User: The target is an MPN domain-containing protein from the Terrabacteria group: MIILPSDVLADMVDHARQAAPIEACGLLAGTGSTVERIYRLTNVERSPEHFSLDPREQFAAVKDARGRRLEILALYHSHPATPARMSAEDLRLAFTPGIRYVIVSLADPNRPVIKGFSVSNGQPVEEPVLIT
The starting minibinder is: MKKFLEKRLEEIFEAYYEFAEEELKDISESALKEFLEKIEEKMEKFKEELEEKNYEKMSFHQLGMALIEFPLKLSDELEDFLERKLRERRQ

Modelled complex:
């Protein structure tokens, strides 16, 4: 389960809308299952085929989260034109035990879809996302 | 794909070097030196993990997404090292 405050959800959707048609991504930090803070990251490639982040932004986000006694709970990214789906192939290089994945789909731009996933035996497992 | 990965790893490890230097500069010069000597080893270990998982059969998008997780792993390793050095100074 991923507990997602409504202001974090709104921030994440706004990021996805502003970045479209390029994928937006970022980190969600908190304690246990409860998200408390969002970190938007910059996709520097400006290409739907190539996805590159500035690693300095990532390290700064981790440092900020630790200073607040928060853990990185999830990675998020947007699908500007496709459903919120994840495949086992997407997870072949998953390195972080226990981390969750949140996908924001703008396949219908007027009706954003948010899905959360965990990994079990190399397979994505959809997790409930509770908006608070 | 190999060139894409090599460029991304260079960028990640350059940023990691800068990050580790900033985090450890106030602990001790010897702690900083010890950790920096291990950075190249960490890079080679990560490359080995990618080879074992056959990264060349992935799309550029999939590899790019996987590389988001690697700085998180590197940060955890630096924190573990820092905790050990702080504990050693208290004992």
């Amino acid at each position: 389960m991923i507990i997602l405050p409504s202001d974090v959800l709104a921030d994440m959707v706004d990021h996805a809308r502003q970045a479209a048609p390029i994928e937006a991504c970022g980190l969600l930090a908190g304690t246990g299952s409860t998200v408390e803070r969002i970190y938007r990251l910059t996709n520097v490639e400006r290409s739907p085929e190539h996805f590159s982040l500035d690693p300095r932004e990532q390290f700064a986000a981790v440092k900020d989260a630790r200073g607040r006694r928060l853990e990185i709970l999830a990675l998020y990214h947007s699908h500007p034109a496709t459903p919120a789906r994840m495949s086992a192939e997407d997870l072949r290089l998953a390195f972080t035990p226990g981390i969750r994945y949140v996908i924001v789909s703008l396949a219908d731009p007027n009706r954003p879809v948010i899905k959360g996933f965990s990994v079990s035996n190399g397979q994505p497992v959809e997790e409930p996302v509770l908006i608070t | 794909m190999k060139k894409f990965l090599e460029k991304r790893l260079e960028e990640i490890f350059e940023a990691y070097y800068e990050f580790a230097e900033e985090e450890l500069k106030d602990i001790s010069e010897s702690a900083l030196k010890e950790f920096l000597e291990k950075i190249e080893e960490k890079m080679e270990k990560f490359k080995e993990e990618l080879e074992e998982k056959n990264y060349e059969k992935m799309s550029f998008h999939q590899l790019g997404m996987a590389l988001i997780e690697f700085p998180l792993k590197l940060s955890d390793e630096l924190e573990d090292f820092l905790e050990r050095k702080l504990r050693e100074r208290r004992q």

Advisor: Every structure described here, and every gain, loss or tie, is a computational estimate rather than a measurement.

User: What do H61→F and L74→Y do to the binder?

Advisor: Predicted affinity is much lower. F61 lies against the target's E23, H50, F51 and H77 but cannot make histidine's hydrogen bond to E23. Y74 gives up leucine's contact with target F59 and finds no stable replacement. Either loss could matter, and the starting design remains the template for further substitutions.

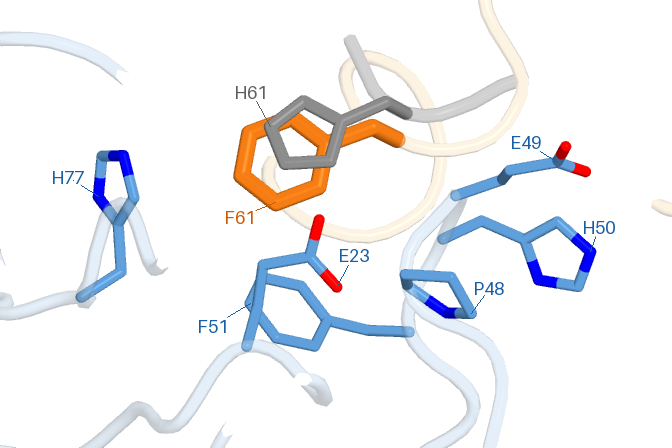
H61→F near target E23, H50, F51 and H77, with the old side chain gray, the new one orange and target residues blue. Here and below, any dashes link polar atoms that lie close in one sampled model; some don't hold up in repeat predictions, and the text doesn't count them.

User: And F60→L with S75→N?

Advisor: This mutant ranks far worse. L60 still meets the target's H50, and N75 adds target F59 to serine's contact with V62. Those changes hardly explain the drop, though binder N54 and E69 also lose hydrogen bonds to target R92 and T96.

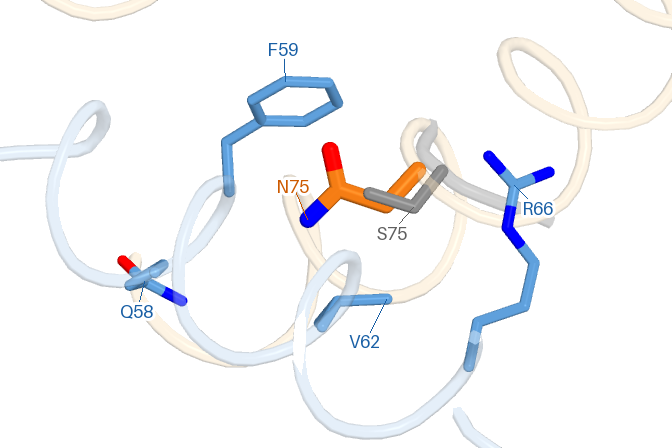
S75→N beside target F59, V62 and R66.

User: How about I68→Q and L74→D?

Advisor: Predicted binding is sharply reduced, and the binder has no reliable modelled position. I68 sits among the target's F51, L53 and L75, and L74 against its F59. Polar replacements probably suit these greasy surfaces poorly.

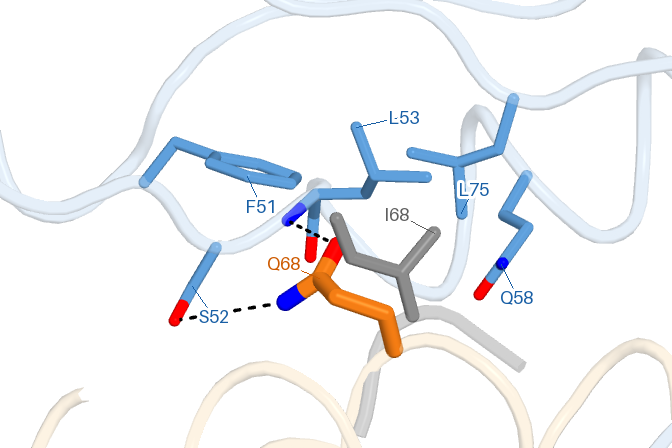
I68→Q by target F51, L53, Q58 and L75.

User: What happens with M65→Y and S75→Q?

Advisor: The mutant is predicted to bind worse. Y65 extends beyond methionine's target partners, F51 and H77, to L75, M86, D90 and Y101, and hydrogen-bonds to H77. Q75 bonds to the backbone of target F59. However, binder N54 and Q62 lose bonds to target R92 and D90, so the larger side chains may disturb the surrounding fit.

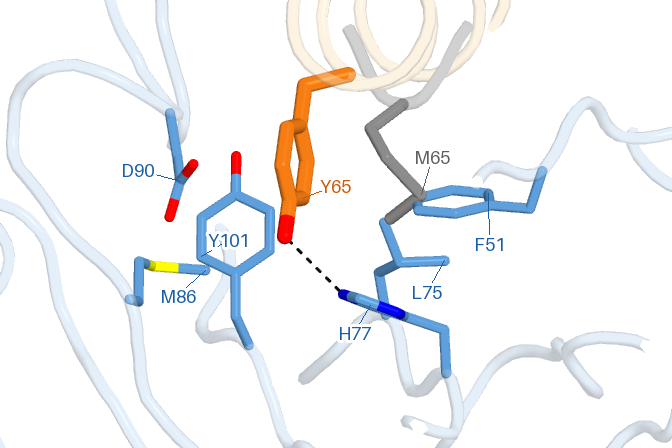
M65→Y among target F51, H77, M86, D90 and Y101.

User: What about A66→L with I68→F?

Advisor: Predicted affinity is higher, and this becomes the template. Both substitutions are in the binder's third helix. F68 keeps the backbone hydrogen bond to target Q58 and the contacts with L53 and L75, while exchanging F51 for L27, I99 and Y101. The ring plausibly fills this hydrophobic pocket more fully. L66 only grazes target F95, where alanine touched L93, but its share of the gain cannot be separated.

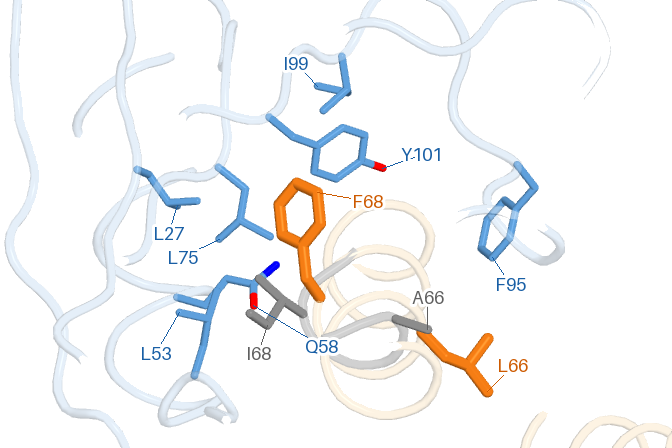
I68→F and A66→L with target L27, L53, L75, F95, I99 and Y101.

User: How does that template respond to I12→W and M65→Y?

Advisor: It ranks much worse. W12, in the first helix, touches target P55 just as isoleucine does. Y65 again bonds to target H77 and spreads over its neighbors, while binder E79 loses its salt bridge to target R66. Both mutants carrying Y65 fall behind, suggesting that the ring is too bulky here.

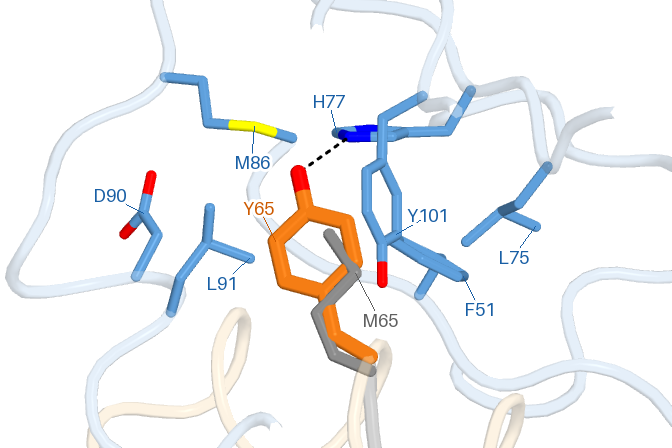
M65→Y near target H77, M86, D90, L91 and Y101.

User: And M58→F with M65→I?

Advisor: Predicted binding is improved, so both carry forward. F58, in the loop before the third helix, retains methionine's contact with target L93. I65 keeps target Y101 and trades F51 and M86 for D90 and A94, while binder L66 settles against target L93 and F95. A compact, branched side chain may let the helix seat better, although F58 could contribute too.

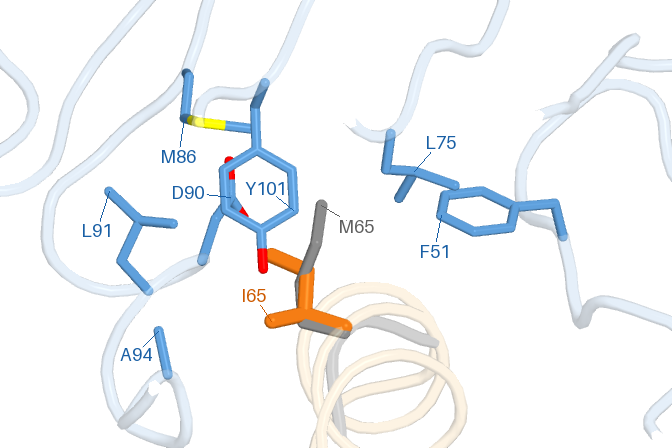
M65→I beside target D90, A94 and Y101.

User: What do F68→K and D76→E give?

Advisor: The pair is computed to be strongly unfavorable. K68 touches the target's F51 and L53 but abandons L27, L75, I99 and Y101, and a charge is probably costly in that pocket. E76 keeps aspartate's charge yet loses its salt bridge to target R66.

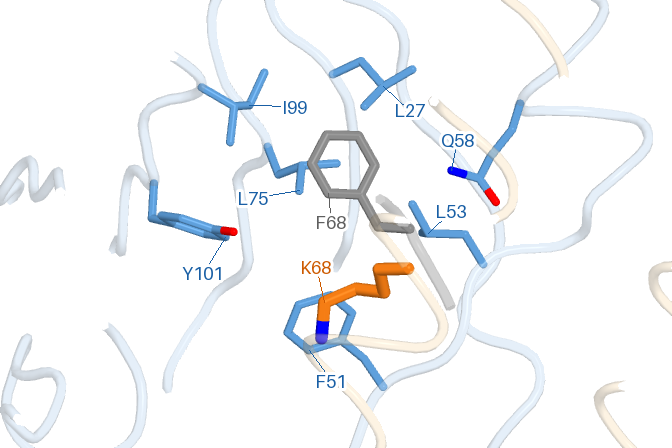
F68→K among target L27, F51, L53, L75, I99 and Y101.

User: What about A15→G and E23→R in the binder?

Advisor: Predicted affinity is lower. Alanine's methyl group nestles against the target's P55, R56 and F59, whereas glycine merely brushes the latter two and tends to destabilize helices. R23 reverses the charge facing target K63, removing a salt bridge.

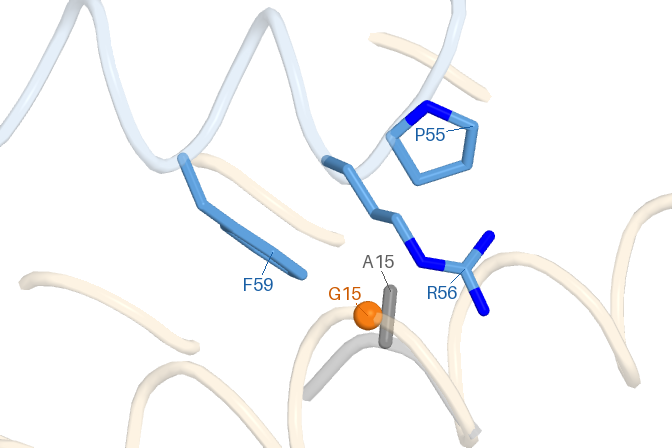
A15→G opposite target P55, R56 and F59.

User: How do F4→Y and P71→F fare?

Advisor: They rank far worse. Y4 adds a hydrogen bond to target E45, and F71 extends proline's contact with target F59 to P55 and Q58. Meanwhile, binder A15 and E23 lose packing against target F59 and K63, so the large ring may be nudging the first helix away.

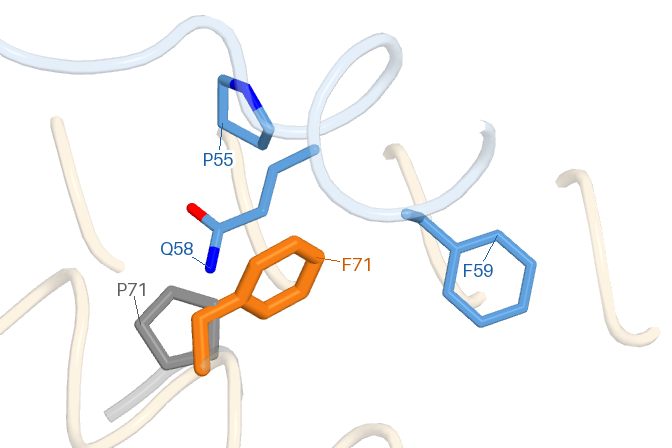
P71→F against target P55, Q58 and F59.

User: And R8→A with F68→Y?

Advisor: Predicted binding is greatly reduced. A8 forfeits arginine's contact with target V44 and salt bridge to E45. Y68 hydrogen-bonds to the backbone of target G26 and Y76 but leaves L27, I99 and Y101. Its hydroxyl may pull the ring out of a better hydrophobic fit.

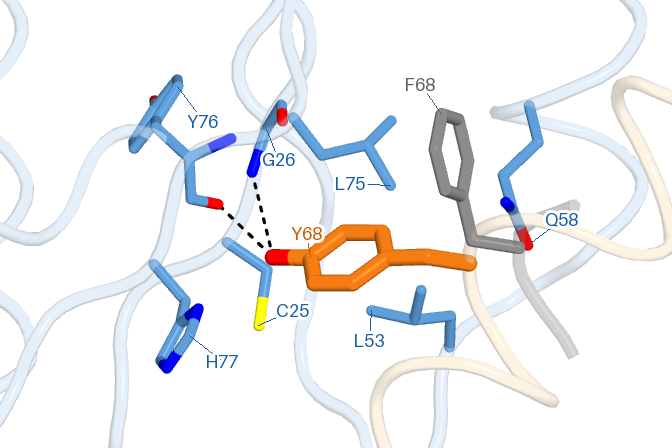
F68→Y near target G26, L53, L75 and Y76.

User: What is the effect of Y16→I and E79→Y?

Advisor: This mutant is predicted to bind better and becomes the template. I16 preserves tyrosine's contact with target F59. Y79 lies against target R66, as an aromatic ring readily can, although the salt bridges to it from binder positions 76 and 79 both disappear. Binder E14 gains one with target R56. These exchanges do not clearly explain the improvement.

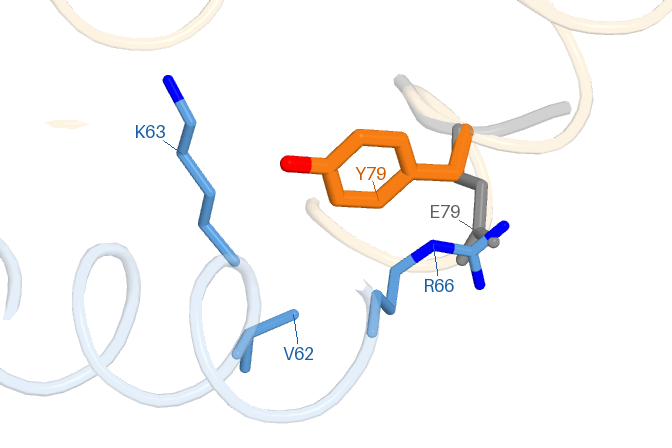
E79→Y beside target V62, K63 and R66.

User: What about S59→R and F68→N?

Advisor: The combination is computed to be unfavorable. R59 turns serine's hydrogen bond with target D90 into a salt bridge. N68 bonds to the backbone of target F51 and L53 but no longer reaches L27, L75, I99 or Y101. The new polar interactions apparently cannot repay the lost packing.

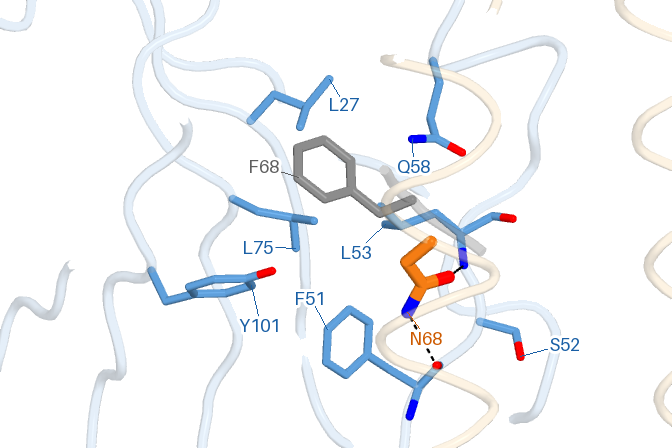
F68→N among target F51, L53, L75 and Y101.

User: And K53→F with I65→E?

Advisor: The mutant ranks worse. F53, in the second helix, adds target R92 to lysine's contact with L93. E65 keeps only target Y101, losing D90 and L91. A carboxylate so near the acidic D90 is probably unwelcome, and binder S59 also loses its bond to that residue.

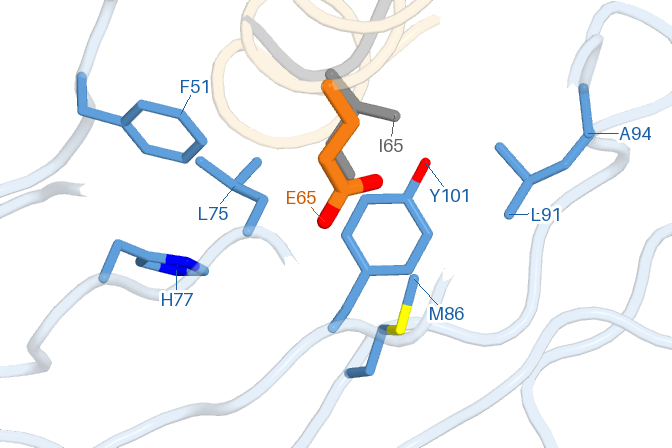
I65→E near target M86, L91, A94 and Y101.

User: How do F60→T and F68→M compare with the template?

Advisor: Predicted affinity is far lower. T60 scarcely reaches target H50, which phenylalanine rests against. M68 holds the target's L53 and L75 but not L27, I99 or Y101, hinting that hydrophobicity needs the proper shape too.

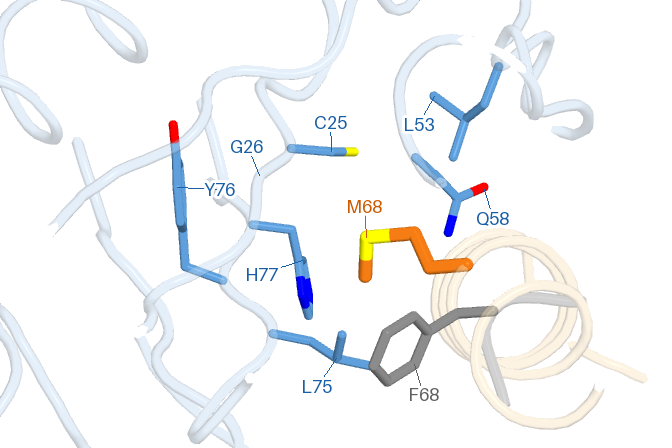
F68→M by target L53, Q58 and L75.

User: What do R8→P and F19→L do?

Advisor: The mutant is predicted to bind much worse, and how it would dock is uncertain. Proline cannot replace arginine's salt bridge to target E45 and may distort the first helix. Leucine removes the ring that covers the target's F59 and K63.

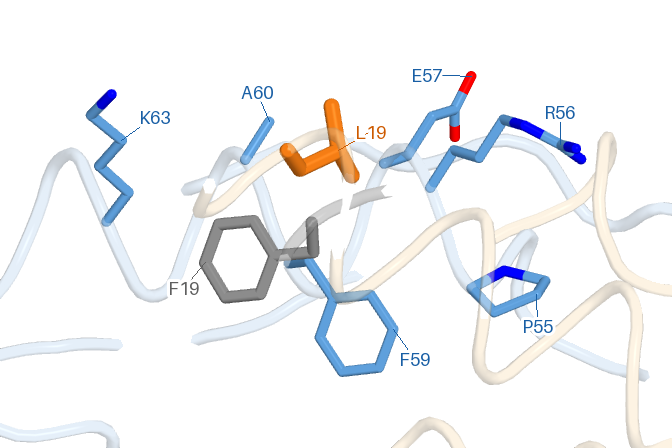
F19→L near target R56, F59 and K63, with the mutant laid onto the template's pose.

User: What about F60→Y and H61→T?

Advisor: Predicted binding is essentially unchanged, and the template stays. Y60 maintains the aromatic contact with target H50. T61 touches target D90 in place of histidine's bonds to E23 and E49 and its packing with H50, F51 and H77. That network seems dispensable, unless Y60 compensates, so the lost E23 bond alone may not explain the earlier H61→F result.

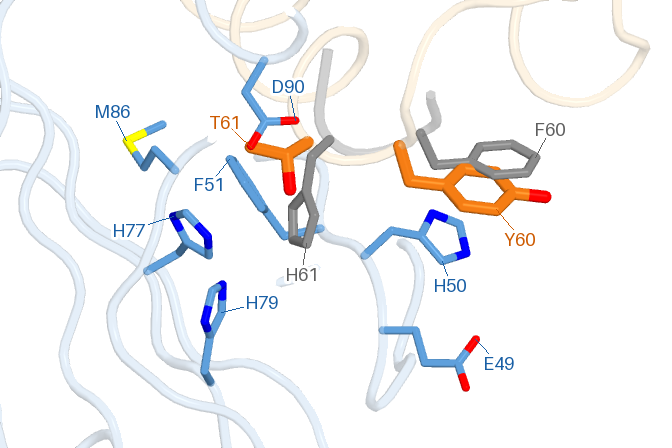
H61→T and F60→Y with target E49, H50, F51, H77 and D90.

User: And E14→K with L72→Y?

Advisor: It ranks about the same, so neither is kept. K14 loses the salt bridge to target R56, while Y72 adds target V62 and T96 to leucine's contacts with I72 and I99. The effects may cancel, or both may be small.

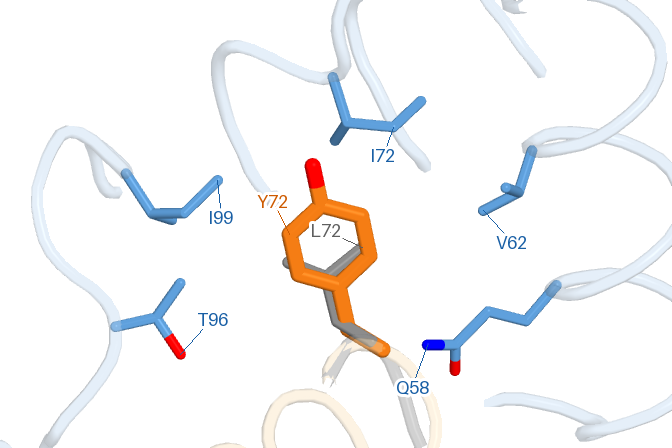
L72→Y among target V62, I72, T96 and I99.

User: How about F60→M and S75→A?

Advisor: Predicted binding is reduced. M60 still touches target H50, and A75 adds target V62 alongside F59. Elsewhere, binder S59 and H61 lose bonds to target D90 and E49. Every mutant without a ring at position 60 ranks worse, though each carries a second substitution.

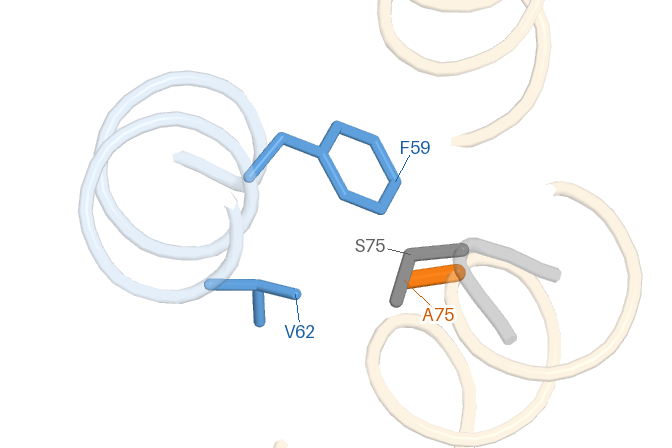
S75→A beside target F59 and V62.

User: Which design is best overall, and what does this target want?

Advisor: The best carries Y16→I, M58→F, M65→I, A66→L, I68→F and E79→Y, and ranks far better than the start, with a confidently modelled interface: MKKFLEKRLEEIFEAIYEFAEEELKDISESALKEFLEKIEEKMEKFKEELEEKNYEKFSFHQLGILLFEFPLKLSDELYDFLERKLRERRQ

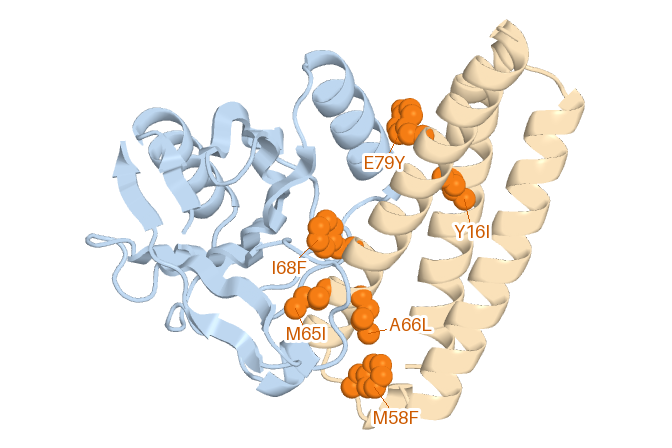
The whole final complex, with the target pale blue, the binder pale orange and side chains that differ from the start as orange spheres.

The predictions favor a hydrophobic center on the binder's third helix: phenylalanine at 68 in the pocket of target L27, L53, L75, I99 and Y101, and a compact isoleucine at 65. Binder F58 and L66 cover target L93, and an aromatic residue at 60 meets target H50. Binder E69, never varied, hydrogen-bonds to the target's F95 backbone, T96 and Y101.

Around target F59, they favor small residues at binder positions 15, 71 and 75 (alanine, proline and serine), with I16 and F19 alongside. At the edges, binder R8 pairs with target E45, E18 with target R56 and E23 with target K63, while Y79 rests on target R66.

They disfavor polar, charged or flexible replacements at 68, tyrosine or glutamate at 65, a ring at 71, and glycine or proline substitutions in the first helix. Extra contacts alone do not ensure higher predicted affinity. Because the substitutions come in pairs, each single-position preference remains an inference.